A binder at this site had to cover aromatic rings and prolines while accommodating nearby histidines and acidic side chains, spread across helices and loops. The target was an antitoxin Xre/MbcA/ParS-like toxin-binding domain-containing protein, and the starting design was a helical minibinder of 66 residues.

Target sequence: MASLAANAQEEVDAVNPTSTRPPVESQAFPPTFHLVHTHPDGLSQLELLSLVQTGFFFSDVKCMVESSSLFKARNLVGRITGRSTRSIHRLSHPAQAHRLDAQQSAVAFQYAKGLELASKVFGSQMLAEQWLCRPCGRLLGFVPFEMLDTSLGFSVVADYLERIRLGVYQ

Starting binder: SEEARLRAEVAARIRELSEAAAKYLERQGMSREQMIVEIRKFIRSRFGSDPNVERVLEESLERLRN

Backbone model:
Amino acid sequence: MASLAANAQEEVDAVNPTSTRPPVESQAFPPTFHLVHTHPDGLSQLELLSLVQTGFFFSDVKCMVESSSLFKARNLVGRITGRSTRSIHRLSHPAQAHRLDAQQSAVAFQYAKGLELASKVFGSQMLAEQWLCRPCGRLLGFVPFEMLDTSLGFSVVADYLERIRLGVYQ
Amino acid sequence: SEEARLRAEVAARIRELSEAAAKYLERQGMSREQMIVEIRKFIRSRFGSDPNVERVLEESLERLRN
Repeated sequence: MASLAANAQEEVDAVNPTSTRPPVESQAFPPTFHLVHTHPDGLSQLELLSLVQTGFFFSDVKCMVESSSLFKARNLVGRITGRSTRSIHRLSHPAQAHRLDAQQSAVAFQYAKGLELASKVFGSQMLAEQWLCRPCGRLLGFVPFEMLDTSLGFSVVADYLERIRLGVYQ
Repeated sequence: SEEARLRAEVAARIRELSEAAAKYLERQGMSREQMIVEIRKFIRSRFGSDPNVERVLEESLERLRN
């Protein structure tokens, strides 16, 4: 019977095998950079709250989503905003100052941060996207991507990823 | 005019985002040549590459070369 620590290590090993093959694509900027335009470690929680309350630009959220094959495939801008593709295109014009509201901005940040944390744990954004898409036994069989649209679901995913990163699970 | 104002706003955003991207990439230890490549991609993906965007972008990148 596998222990809880063994299950976490098996999951990391399954997503990130010992291949030496170089990544096909890499991202120079983490997903949250598209939204906040600074190193995430340089933002206090109050500074982030202020940005979220002001609301992210539609164009910035669209660029964040377009940096991820998974987020594009899932129509994430449409899911967060409830808007059609045509409406999103219009609202994303770079000269326009259209913003998401605070609730939508918080959710956009949760998705961006979840992908960013998973990318650090699994070693690439591609591997993180693969993990996000599949049921996770350590998370009661939930699909981590589907957990990111609530603050509670995000917190559970983020805590799990952080514990893997720090090696608290064997 | 309205057109000139919007053009100035886009130019200001390009300069601001180029500076932010440069600061981030420099902290990651990226070479100056690779920083220029990545900033160009970052700005073009957001603003496109019409002549006004390219002019402002190239001005920003020239400061990085010096």

Nothing was assayed; all structures and effects on binding were a model's predictions. Each mutant was made from, and compared with, the best design so far, called the template. Swapped positions always belong to the binder.

## Position 21 methionine

The swap was A to M at position 21, where the helix 1 alanine nestled against target F29 and F33. The binder bearing it was predicted to underperform the template by far. Methionine met the same rings, but binder Y24 and F42 lost target F33, suggesting that the longer chain crowded out its neighbours.

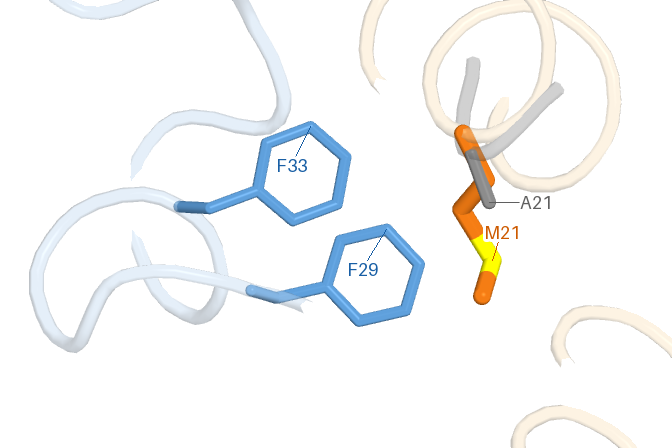
A to M at position 21, with the old side chain gray, the new one orange, and target F29 and F33 blue. The close-ups each come from a single predicted structure, whose polar contacts are dashed; the text counts only contacts that most of the models share.

## Positions 27 and 46

This mutant paired R to D at position 27 with R to S at position 46. R27, in helix 1, had leaned on target H39; R46, in helix 2, had formed a salt bridge with target D60, hydrogen-bonded to the H34 backbone and touched C63. Once both were introduced, the modelled binder became neither tighter nor weaker. Aspartate made no lasting contact and serine only grazed target C63 and P94, so neither arginine seemed essential.

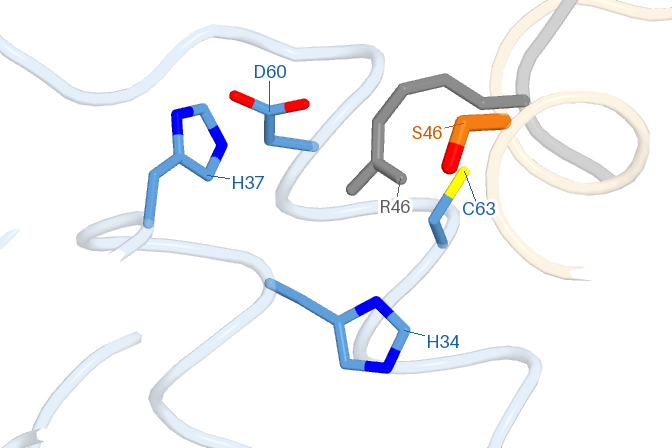
R to S at position 46, with target H34, H37, D60 and C63.

## Position 13

R to A at position 13 replaced a helix 1 arginine that was salt-bridged to target D60. Predicted engagement of the target persisted about unchanged. Alanine found no stable partner; the bridge may have been worth little, as is common where water competes for charges.

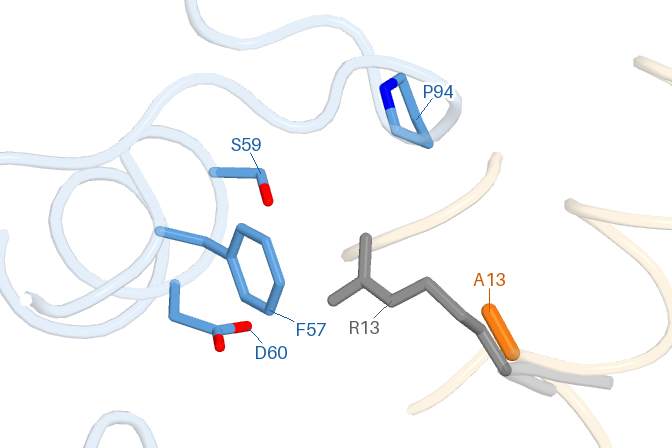
R to A at position 13, with target F57, S59, D60 and P94.

## Position 28

Q to E at position 28 altered a helix 1 glutamine that brushed target H39. Computed affinity improved, and this mutant became the template. Glutamate lay against target H39 and hydrogen-bonded to it, probably because a carboxylate accepts a histidine's hydrogen bond more strongly than an amide does.

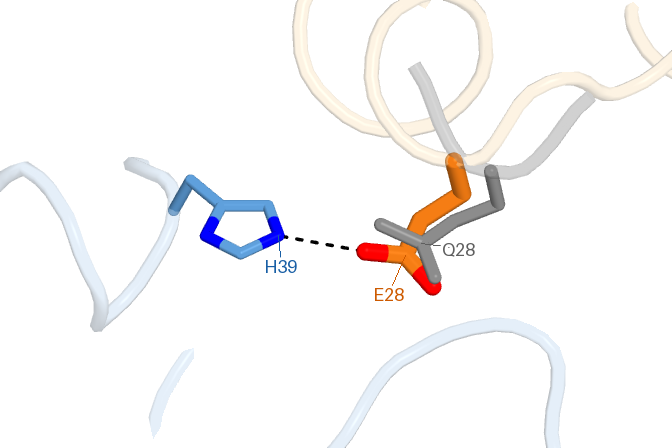
Q to E at position 28, with target H39.

## Positions 17 and 24

L to H at position 17 came with Y to M at position 24, both in helix 1. Leucine had rested on target H37, while tyrosine spanned target F29, P30, F33 and H39. The pair yielded a binder expected to grip far less firmly. Those partners remained and histidine added a hydrogen bond to target D60, but binder A21 lost target F33. Methionine may have replaced the broad ring poorly, though neither swap was tested alone.

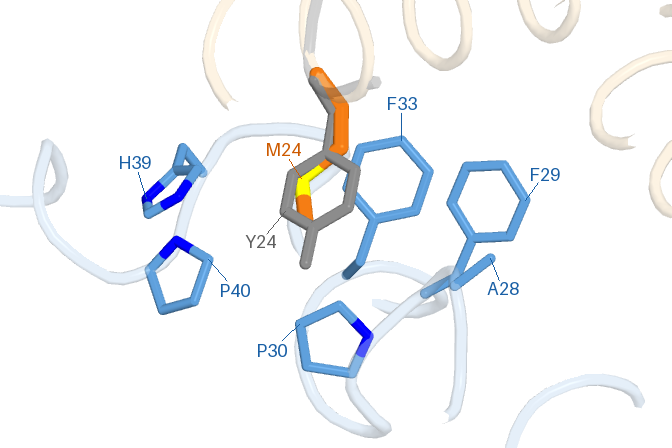
Y to M at position 24, with target F29, P30, F33 and H39.

## Position 21 leucine

A to L at position 21 put a branched chain where alanine met target F29 and F33. The predicted direction for binding was downward. Leucine kept both partners and binder R13 gained a hydrogen bond to target S59, but binder E28, E38 and F42 lost their packing against target H39, A28 and F33, respectively. As with methionine, bulk probably prevented a close fit.

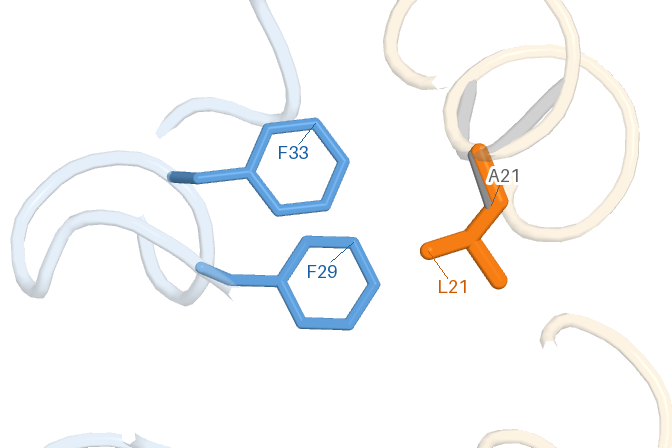
A to L at position 21, with target F29 and F33 and the old binder laid onto the new pose.

## Position 65

R to F at position 65 changed a helix 3 residue with no persistent target contact. The binder bearing it outperformed the template in the predictions, and the swap was carried forward. Phenylalanine did not engage the target either, so the contacts left the gain unexplained.

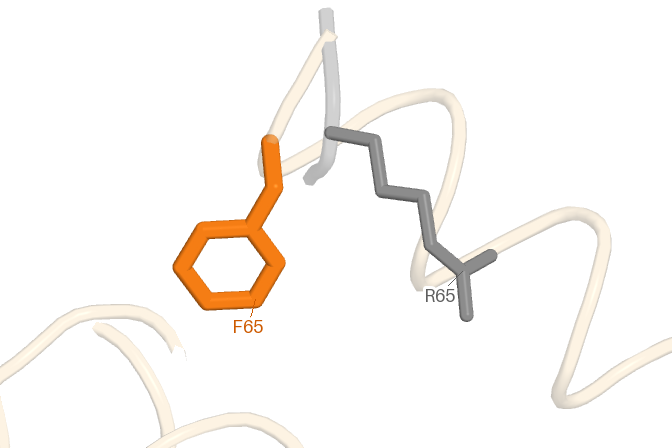
R to F at position 65, with no target residue near enough to draw.

## Positions 13 and 42

R to W at position 13 accompanied F to Y at position 42. Arginine had contacted target F57 and D60; phenylalanine, in helix 2, had sat against target F29, F33 and H34. With both introduced, the design became a weaker predicted binder. Tryptophan lay on target P94, tyrosine added a hydrogen bond to target H34, and binder A21 lost target F33. Since R13 had seemed dispensable, either tryptophan's bulk or tyrosine's hydroxyl may have disturbed the fit.

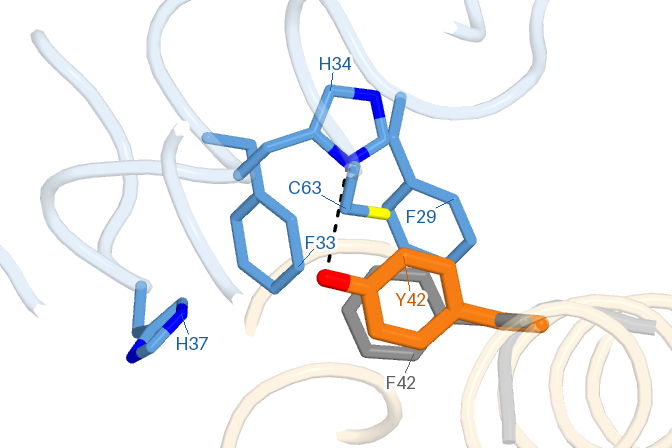
F to Y at position 42, with target F29, F33, H34, H37 and C63.

## Position 27

R to H at position 27 replaced the arginine lying against target H39. Modelled engagement stayed much the same. Histidine hydrogen-bonded to target H39 and reached D41, while binder R46 gained a hydrogen bond to target S59. These polar contacts perhaps only repaid the cost of shedding water.

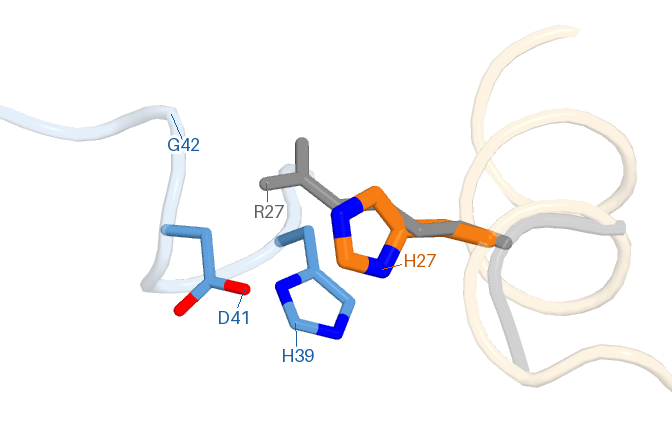
R to H at position 27, with target H39, D41 and G42.

## Positions 27 and 32

R to E at position 27, beside target H39, was combined with R to T at position 32, a helix 2 site without a regular target partner. Predicted affinity held steady. Glutamate only skimmed target H39 and threonine stayed unengaged, suggesting that this template needed neither positive charge.

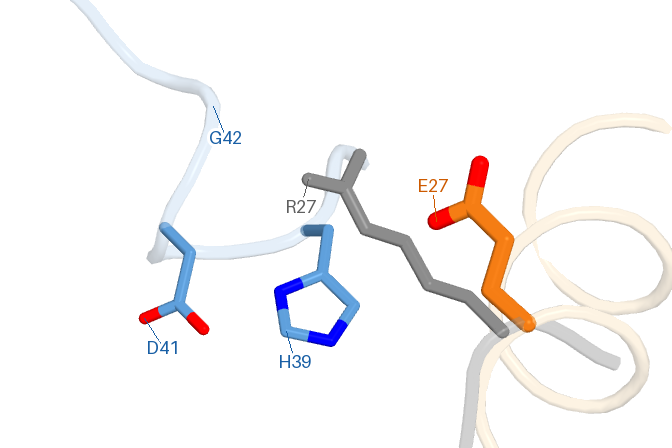
R to E at position 27, with target H39, D41 and G42.

## Lysine 21 and glutamine 46

A to K at position 21 joined R to Q at position 46. Alanine had faced target F29 and F33, and arginine target D60 and C63. The resulting binder was computed to grip much less firmly. Lysine still met both rings, glutamine kept only target C63, and binder F42 traded target F33 for C63. Crowding at position 21 was the likelier cause, given the earlier single swaps there.

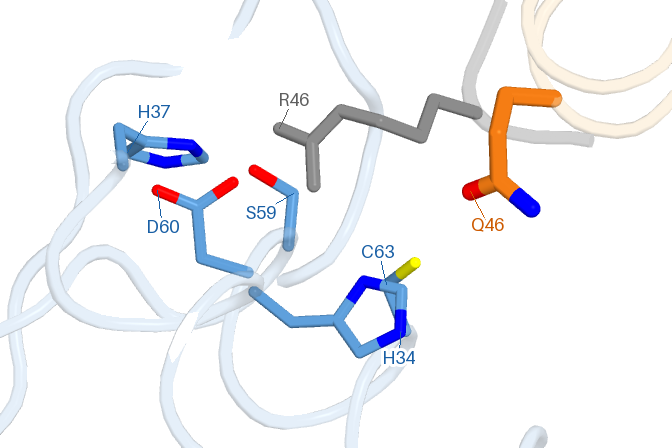
R to Q at position 46, with target H34, S59, D60 and C63.

## Positions 27 and 47

R to L at position 27 and F to V at position 47, in helix 2, replaced residues resting on target H39 and P94, respectively. Predicted binding moved in neither direction. Both contacts became marginal, and binder V10 and A21 lost target A95 and F33, respectively. Neither replaced side chain appeared to contribute much.

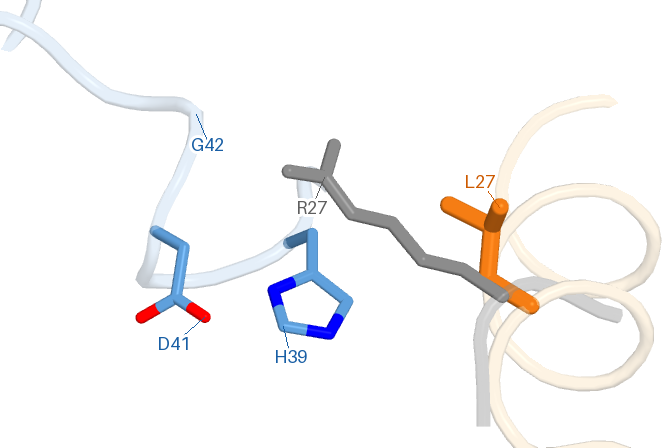
R to L at position 27, with target H39, D41 and G42.

## Positions 42 and 45

F to H at position 42 came with S to N at position 45, in helix 2. Phenylalanine had touched target F29, F33 and H34, while serine had no consistent partner. Predicted engagement intensified, and both swaps entered the template. Histidine retained target F29 and F33, asparagine grazed target C63, and binder R27 gained a salt bridge to target D41. A smaller, polar ring may have suited this mixed surface, but neither swap could be credited separately.

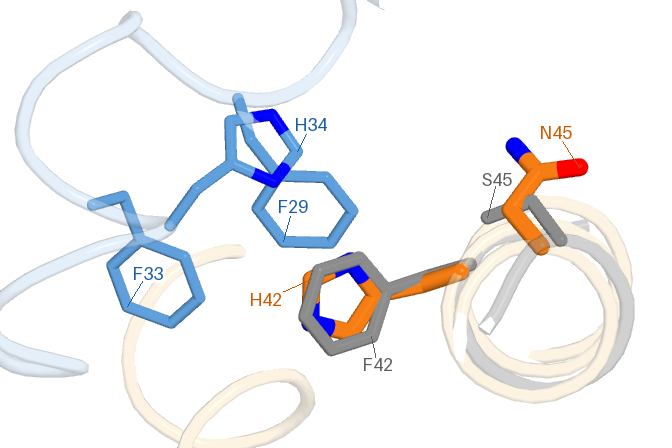
F to H at position 42 and S to N at position 45, with target F29, F33 and H34.

## Positions 13 and 46

R to K at position 13 was paired with R to H at position 46. R13 had brushed target F57, while R46 bridged to target D60 and touched C63. Computed affinity declined. Lysine hydrogen-bonded to the target backbone at P94 and Q96; histidine kept target C63 and exchanged the bridge for a hydrogen bond. Because losing that bridge had been tolerated earlier, the contacts offered no clear explanation.

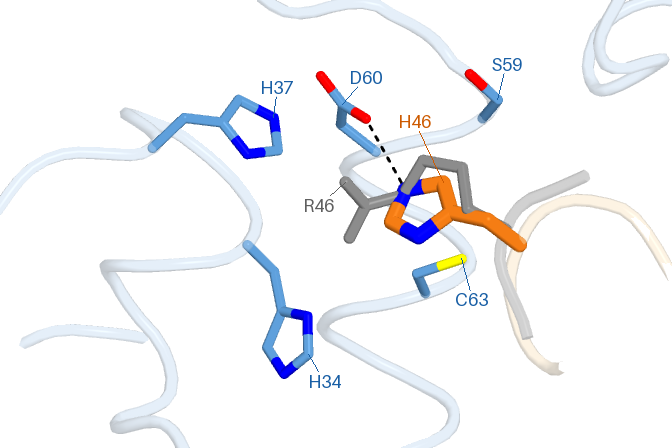
R to H at position 46, with target H34, S59, D60 and C63.

## Position 46

R to E at position 46 reversed the charge of the residue contacting target D60 and C63. This yielded a binder expected to hold the target less firmly. Glutamate touched target C63 and hydrogen-bonded to S59, but sat close to the negative D60. Repulsion would explain why it fared poorly where neutral serine had been tolerated.

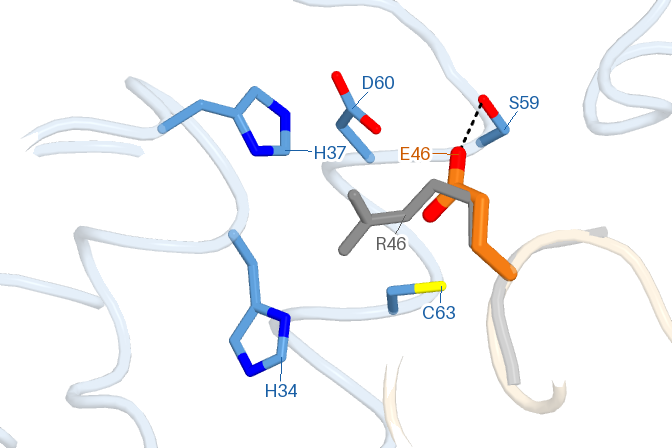
R to E at position 46, with target S59, D60 and C63.

## Glycine 21 and proline 46

A to G at position 21, against target F29 and F33, accompanied R to P at position 46, against target D60 and C63. Modelled binding moved downward. Glycine scarcely reached the rings, and proline kept only target C63. Both residues tend to destabilize helices, so either could have contributed.

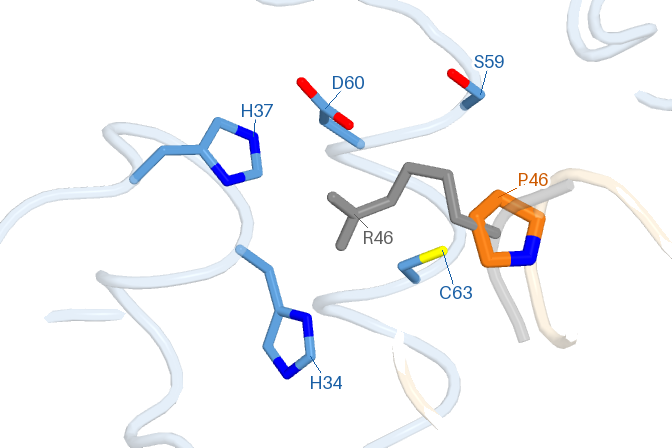
R to P at position 46, with target H34, S59, D60 and C63.

## Positions 6 and 25

L to F at position 6 and L to I at position 25 replaced helix 1 leucines that grazed target A95 and pressed on target F29, respectively. The binder bearing them was predicted to fall far short of the template. Phenylalanine settled against target H93 and A95, and isoleucine kept target F29. The contacts did not explain the drop, though added bulk or branching near the backbone might have strained the fit.

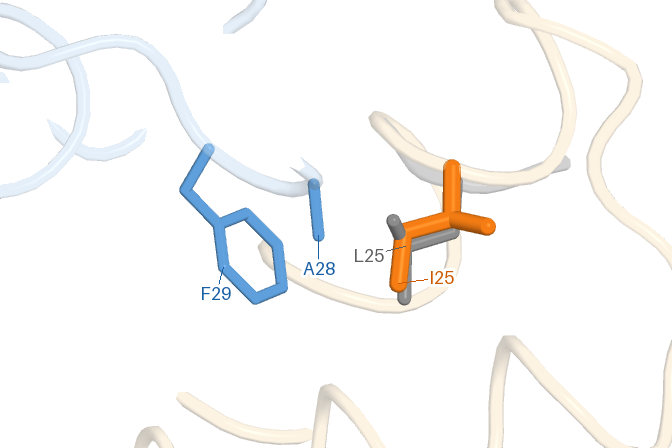
L to I at position 25, with target A28 and F29.

## Positions 17 and 27

L to K at position 17 came with R to E at position 27. Leucine had covered target H37; arginine had touched target H39 and bridged to D41. Once both were introduced, the modelled binder became weaker. Lysine hydrogen-bonded to target H37 and bridged to D60, while glutamate lost the bridge to target D41 and hardly reached H39. Earlier tolerance at position 27 pointed to a cost of partly burying lysine, although those templates lacked the bridge to target D41.

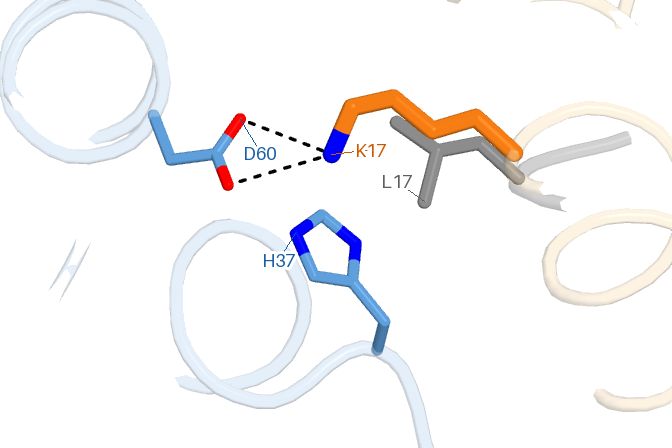
L to K at position 17, with target H37 and D60.

## The final design and the target's preferences

The best design combined Q to E at position 28, F to H at position 42, S to N at position 45 and R to F at position 65. It was predicted to bind far better than the start, with a confidently modelled interface.

Final binder: SEEARLRAEVAARIRELSEAAAKYLEREGMSREQMIVEIRKHIRNRFGSDPNVERVLEESLERLFN

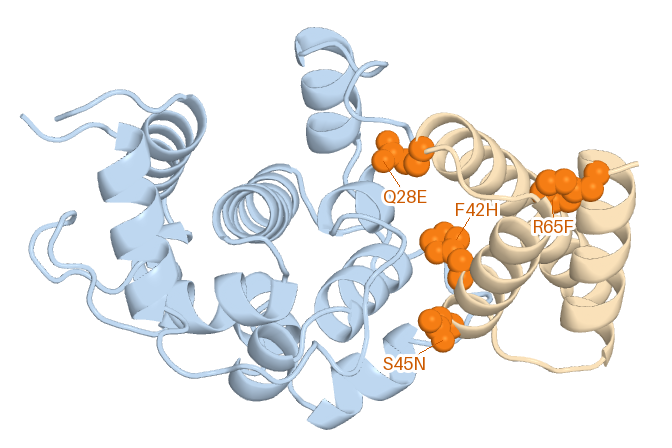
The final complex, with the target pale blue, the binder pale orange and side chains that differ from the start as orange spheres.

The predictions favored a close fit around target F29 and F33, with a small alanine at binder position 21 and rings at 24 and 42. Binder L17, on target H37, and L25, on target F29, looked worth keeping as leucines, although they and Y24 were changed only in paired swaps. Also favored were glutamate at binder position 28 to hydrogen-bond with target H39, histidine at 42 together with asparagine at 45, and, for unclear reasons, phenylalanine at 65. Binder positions 13, 27, 32 and 47 tolerated at least some substitution.

The predictions argued against bulk at binder position 21, negative charge at 46 beside target D60 and, less certainly, glycine or proline within the contacting helices. Extra polar contacts were no guarantee of better predicted binding, especially when packing around target F33 suffered.